Scientist: The target is a response regulator from Calditrichota: MSKVNMAKILIIDDVEVARNTMKRMLERKGHTILEAENGKKGIKIVEQEDLNLVITDIIMPDMEGIETIRKLVKMKPGLPIIAVTASTDSPYLQMALKFGAVCGLFKPFKQAELLNVVEKALNHK

The starting minibinder is: MDYEKLQQKEIAKIVIPHVEAEIAMLKILVKATEKSKGEAYKAFKKRLKDVQHLLKTTKRILKEL

Predicted complex (target, then binder):
């Protein structure tokens, strides 16, 4: 029952199974989860909701994660963003970090890894 | 000097050849699996489309910087 148990988190990922897996892991720890299947829908939610954190996949169709990160940083300076990639290729993650993500996470990951990165991002200041 | 823009330009230049190499490999994998039309083929096609979009976006961003 720590002070960050009630964070509102947006997950942006076009793969439903991946979104649901992360949602279940985070809800068990008391977080409220919003979902978007692409960057455009994610941006709309950020415009409409007060969020504590965004988790976005990097490789997505249409508005991929790098473009999403750039827009989010402009819209909501200080909103932490975690970048997730299904690839072990660090250049894609390195690019996301240079464009404003605060942390990265490689797929596949265990629950402990996700929770650790989320805690780190929520306490980023 | 805009150090943040310099770093973004540098990482974009590094990423482009990595994405191009992955696209080349994915085209081979799509062709190798197209006869079966199975789950591997579908996954390679999706990844190919997605990384082709990443390449387009990264090149556009590099021109903007």
């Amino acid at each position: 029952m720590s002070k960050v148990n009630m964070a509102k988190i947006l997950i942006i990922d076009d793969v439903e199974v991946a979104r649901n897996t992360m949602k279940r892991m985070l809800e068990r720890k008391g977080h409220t989860i919003l979902e978007a299947e692409n960057g455009k829908k994610g941006i709309k939610i950020v415009e409409q909701e007060d969020l504590n954190l965004v988790i976005t996949d990097i490789i997505m169709p249409d508005m991929e994660g790098i473009e999403t990160i750039r827009k989010l940083v402009k819209m909501k300076p200080g909103l932490p963003i975690i970048a997730v990639t299904a690839s072990t290729d660090s250049p894609y993650l390195q690019m996301a970090l240079k464009f404003g993500a605060v942390c990265g996470l490689f797929k596949p990951f265990k629950q402990a890894e996700l929770l650790n990165v989320v805690e780190k991002a929520l306490n980023h200041k | 000097m805009d150090y943040e823009k310099l770093q973004q330009k540098e990482i974009a230049k590094i990423v482009i050849p990595h994405v191009e190499a992955e696209i080349a490999m994915l085209k081979i994998l799509v062709k190798a699996t197209e006869k079966s039309k199975g789950e591997a083929y579908k996954a390679f096609k999706k990844r190919l489309k997605d990384v082709q979009h990443l390449l387009k976006t990264t090149k556009r961003i590099l021109k903007e910087l």

Colleague: All structures and outcomes here are computed predictions, with nothing measured at the bench.

Scientist: What does R47N+R60Y+L65Y do to the binder?

Colleague: It is predicted to bind far worse than the starting design, with no reliable placement on the target. Originally, binder Arg47 rests against target Ile59, Arg60 forms a salt bridge with target Glu67, and Leu65 grazes target Phe99. Losing the arginines' reach and charge may be the cost.

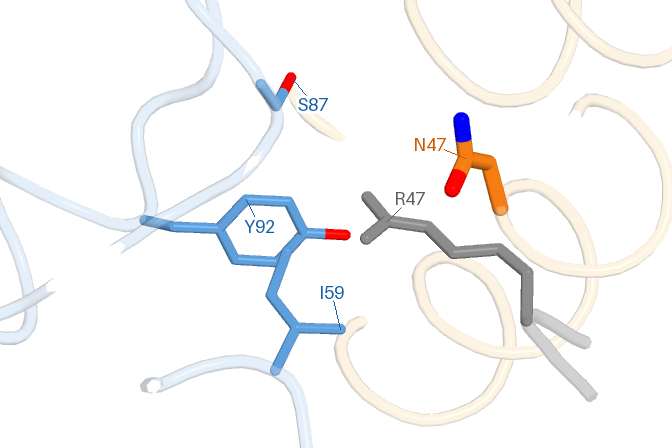
R47N near target Ile59, Ser87 and Tyr92, with the old side chain gray, the new one orange and target residues blue. The close-ups each come from a single predicted structure, whose polar contacts are dashed; only those that persist from model to model count as bonds in the text.

Scientist: And Q7V+I11V+E22M?

Colleague: Predicted binding is far worse, and the complex becomes uncertain. Valine shortens binder Ile11, which lies against target Gln94, Met95 and Lys98, while methionine cannot reproduce Glu22's hydrogen bond to target Tyr92. Either loss could matter.

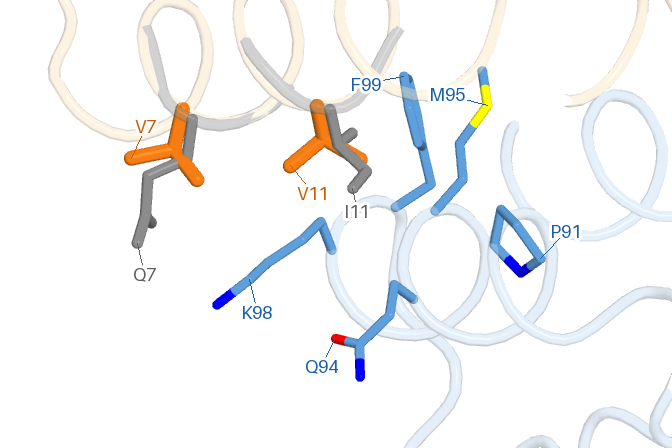
I11V and Q7V beside target Gln94, Met95 and Lys98.

Scientist: What about I11N+T57Y+I61A?

Colleague: This mutant is also expected to bind far worse, with no dependable pose. It makes binder Ile11 polar, puts a bulky ring where Thr57 hydrogen-bonds to target Glu64, and trims Ile61, which contacts target Arg70 and Phe99. Their effects cannot be separated.

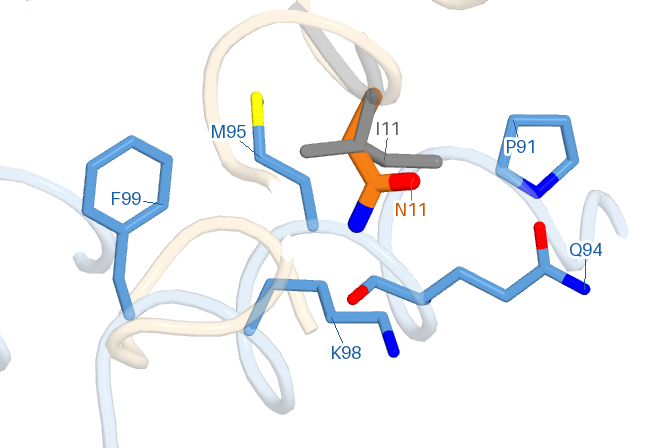
I11N overlaid on the earlier design's pose, near target Gln94, Met95 and Lys98.

Scientist: How does A12S+V19A+H53S fare?

Colleague: It is predicted to bind better and becomes the current lead. Binder Ser12 brushes target Phe99 as well as Met95, and Ala19 still meets target Tyr92. Ser53 keeps histidine's hydrogen bond to the target Asp62 backbone but sheds its packing against target Asp62 and Glu64. Smaller side chains at 19 and 53 may ease the fit, though the contacts offer no clear explanation.

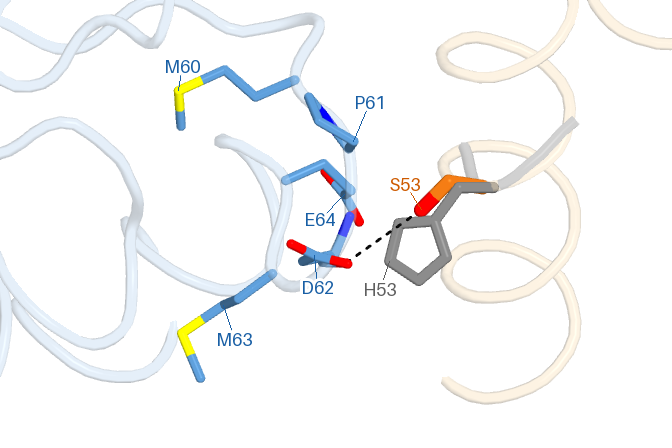
H53S beside target Asp62 and Glu64.

Scientist: From that lead, what does Q7R+A19G+R60F do?

Colleague: Modelled binding is far worse, leaving no trustworthy pose. Arginine puts a positive charge where binder Gln7 meets target Lys98, glycine removes the methyl group touching target Tyr92, and phenylalanine cannot keep the salt bridge to target Glu67. All three could contribute.

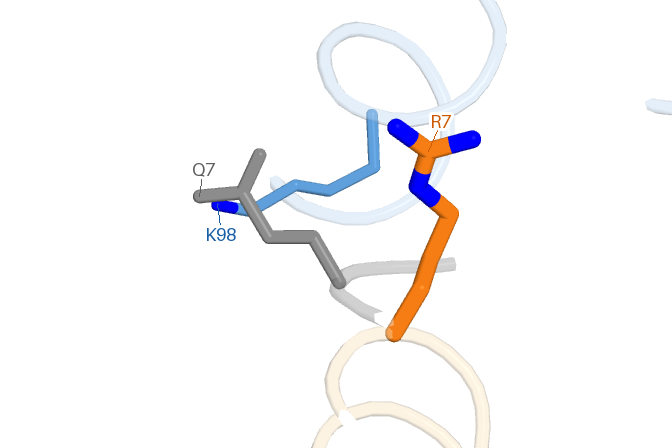
Q7R beside target Lys98.

Scientist: And A19V+E22M+T58L?

Colleague: The prediction is far worse binding, with the placement unresolved. Val19 was accommodated in the starting binder, so suspicion falls more on losing Glu22's hydrogen bond to target Tyr92, or on leucine crowding the spot where Thr58 meets target Met95.

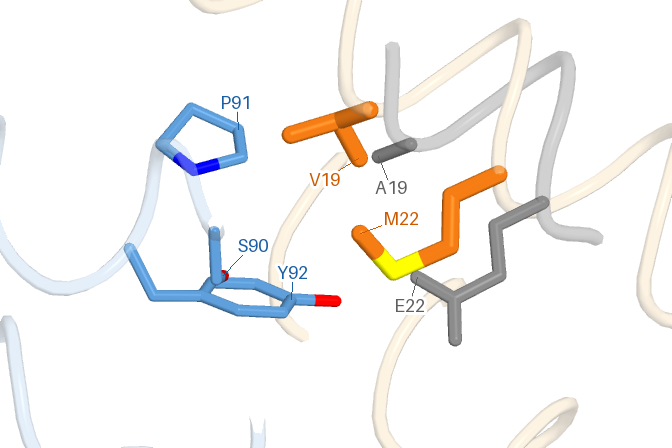
E22M and A19V near target Pro91 and Tyr92.

Scientist: What happens with Q8R+E22N+K46R?

Colleague: It is predicted to bind far worse, and no convincing complex emerges. Binder Gln8 hydrogen-bonds to the backbone of target Lys98, whose positive side chain might repel arginine. Asn22 may be too short to reach target Tyr92. Arg46 retains the charge that pairs with target Asp14 but changes its shape.

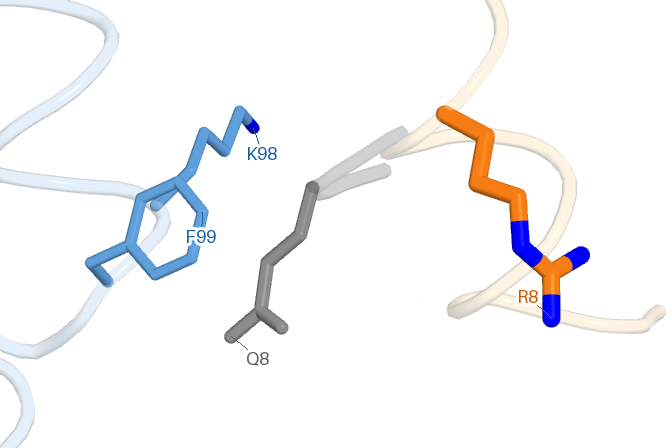
Q8R overlaid on the earlier design's pose, beside target Lys98 and Phe99.

Scientist: How about V15I+H18Y+V51L?

Colleague: Expected binding is far worse, despite some new contacts. Binder Ile15 keeps valine's target partners, Pro91, Tyr92 and Met95. Tyr18 adds a hydrogen bond to the target Thr88 backbone, and Leu51 presses more fully against target Ile59 and Tyr92. Yet binder Gln8 loses its packing with target Lys98, as does Ala19 with target Tyr92. The extra bulk may shift the first helix.

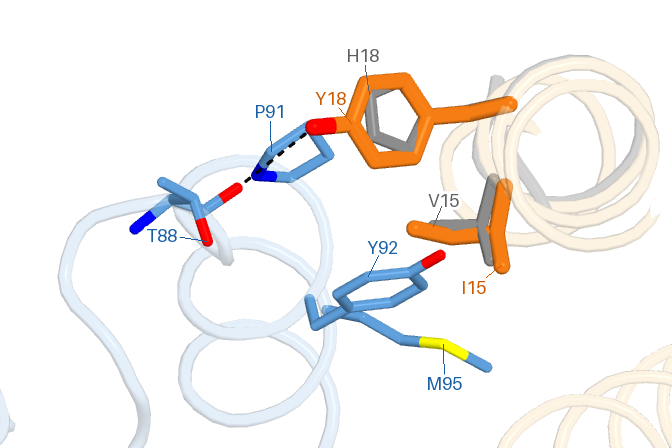
V15I and H18Y against target Thr88, Pro91, Tyr92 and Met95.

Scientist: And Q7D+K46R+S53R?

Colleague: That mutant is computed to bind far worse. Binder Asp7 loses glutamine's contact with target Lys98, and Arg46 only grazes target Asp14, where lysine made a salt bridge. Arg53 trades the hydrogen bond to target Asp62 for packing against target Glu64. A suitable charge apparently needs suitable geometry too.

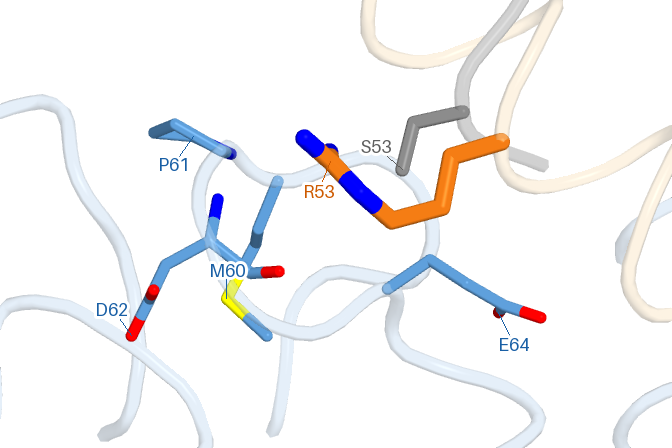
S53R near target Asp62 and Glu64.

Scientist: What does Q7N+S12A+A19V give?

Colleague: Worse predicted binding. Binder Asn7 scarcely reaches target Lys98, Ala12 loses its light touch on target Phe99, and Val19 still meets target Tyr92 while binder His18 no longer does. New contacts near the binder's N-terminus seem not to compensate. Two substitutions restore starting residues, but Q7N obscures their effect.

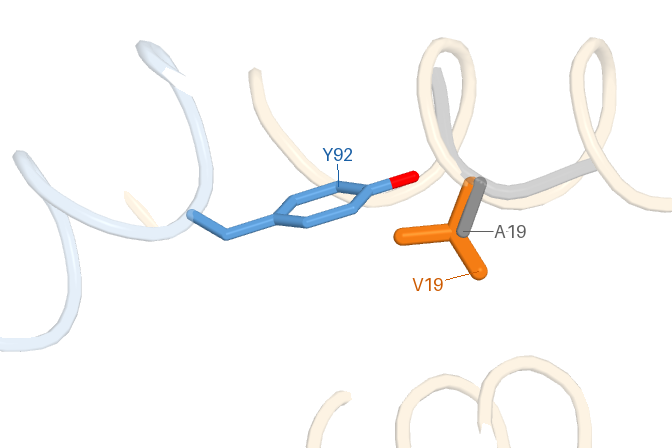
A19V beside target Tyr92.

Scientist: What about H18R+K35G+D50G?

Colleague: This one is predicted to bind better and takes over as the current lead. Binder Arg18 keeps histidine's packing against target Pro91 and Tyr92 and adds a hydrogen bond to the target Thr88 backbone. Gly50 gives up most of aspartate's packing but removes a negative charge near target Asp14, plausibly relieving repulsion. Nearby, binder Val51, Ser53 and Leu54 gain contacts with target Ile59, Glu64 and Ile66, respectively. Position 35 has no lasting contact either way.

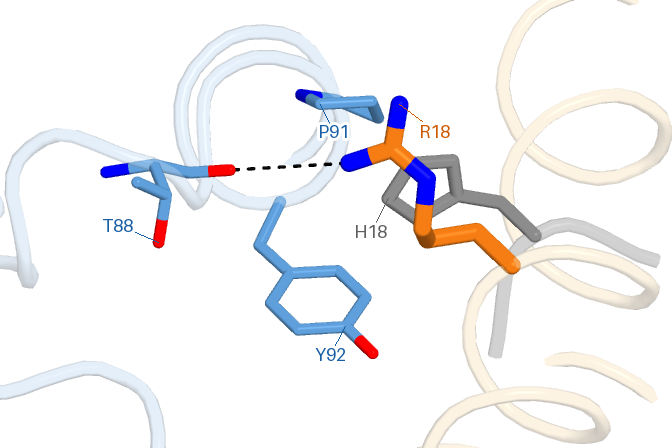
H18R beside target Thr88, Pro91 and Tyr92.

Scientist: On that background, how does E4K+Q7E+P17V fare?

Colleague: Modelled binding is better, making this the current lead. Binder Glu7 keeps glutamine's packing against target Lys98 and adds a salt bridge, which the shorter Asp7 did not make. Position 4 still only skims that lysine, and binder Thr57 gains contact with target Glu67. Position 17 stays off the interface, though replacing proline may steady the helix, so the salt bridge cannot take sole credit.

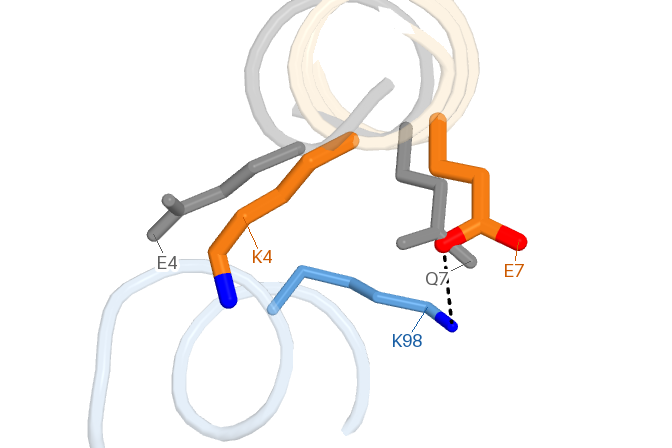
Q7E and E4K near target Lys98.

Scientist: And S12W+R18T+R47K?

Colleague: It is expected to bind far worse. Binder Trp12 makes fuller contact with target Met95, Lys98 and Phe99, but Glu7's salt bridge and Gln8's hydrogen bond to that lysine disappear, perhaps displaced by the ring. Thr18 loses the hydrogen bond to target Thr88. Lys47 only brushes target Ile59 and Asp89, where arginine supplied packing and a salt bridge.

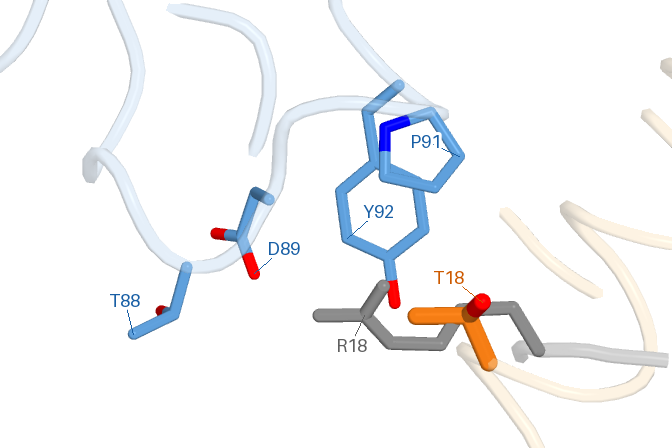
R18T near target Thr88, Pro91 and Tyr92.

Scientist: What happens with R18H+F44Y+K63R?

Colleague: Predicted binding is about unchanged, and the current lead stays. Binder His18 keeps the packing against target Pro91 and Tyr92 without the hydrogen bond to target Thr88, while positions 44 and 63 have no steady contact before or after. That bond therefore looks dispensable, hinting that D50G mattered more than H18R earlier, though no mutant isolates it.

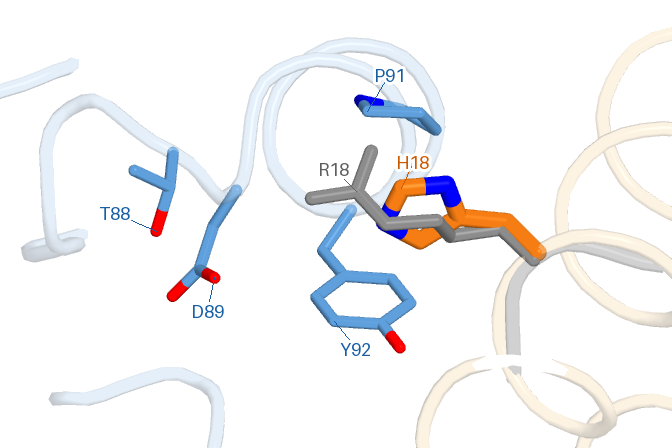
R18H near target Thr88, Pro91 and Tyr92.

Scientist: How about Q8I+K46D+R47L?

Colleague: Binding comes out far worse in the prediction. Binder Ile8 still touches target Phe99 but cannot hydrogen-bond to target Lys98. Asp46 turns a salt bridge with target Asp14 into a meeting of like charges. Leu47 loses the bridge to target Asp89 and most contact with target Ile59. Added packing around target Pro91 and Tyr92 apparently cannot replace these polar links.

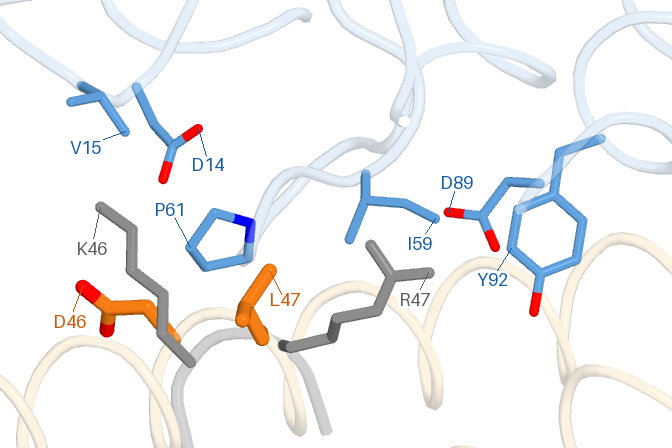
K46D and R47L near target Asp14, Ile59 and Asp89.

Scientist: And Q8F+G50K+I61Q?

Colleague: It is predicted to bind far worse, without a reliable pose. Binder Phe8 cannot supply glutamine's hydrogen bond, Lys50 may crowd target Ile59, Met60 and Pro61, and Gln61 puts a polar group where isoleucine met target Phe99. Any of these could be responsible.

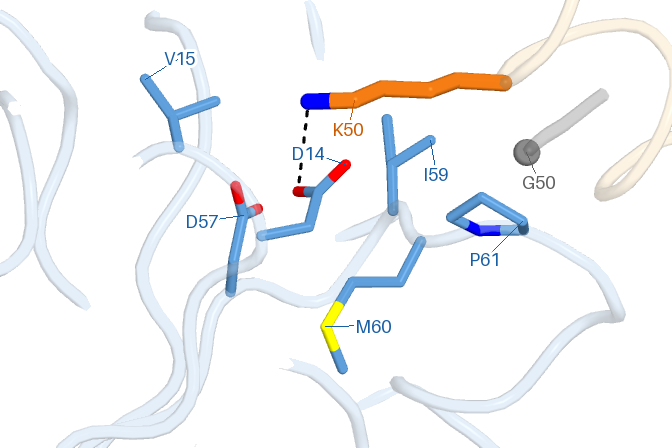
G50K near target Asp14, Ile59, Met60 and Pro61.

Scientist: Which design is best overall?

Colleague: The one carrying E4K+Q7E+A12S+P17V+H18R+V19A+K35G+D50G+H53S. It has a confidently modelled interface and is predicted to bind far better than the start.

Its sequence is: MDYKKLEQKEISKIVIVRAEAEIAMLKILVKATEGSKGEAYKAFKKRLKGVQSLLKTTKRILKEL

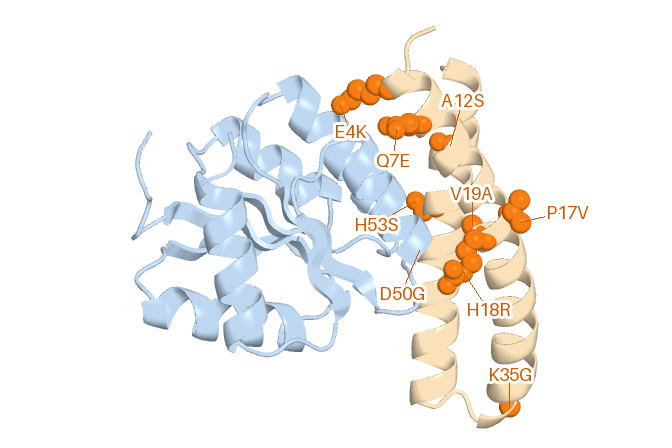
The final complex, with the target pale blue, the binder pale orange and side chains that differ from the start as orange spheres.

Scientist: So what does this target want from a binder?

Colleague: The predictions favor moderately sized nonpolar side chains, binder Ile11, Val15, Leu54 and Ile61, along the target surface bearing Pro91, Tyr92, Met95 and Phe99. Around them, they favor hydrogen bonds from binder Gln8, Glu22, Ser53 and Thr57 to target Lys98, Tyr92, Asp62 and Glu64, respectively. Charges need the proper reach: binder Glu7, Lys46, Arg47, Arg60 and Glu64 pair with target Lys98, Asp14, Asp89, Glu67 and Arg70, in that order. Small residues appear to suit binder positions 12, 19, 50 and 53, and either arginine or histidine serves at 18.

The predictions disfavor negative charge near target Asp14, extra bulk on the binder's first helix, and trading polar links for hydrophobic contact. Since every mutant combines substitutions, each preference for a single position remains an inference.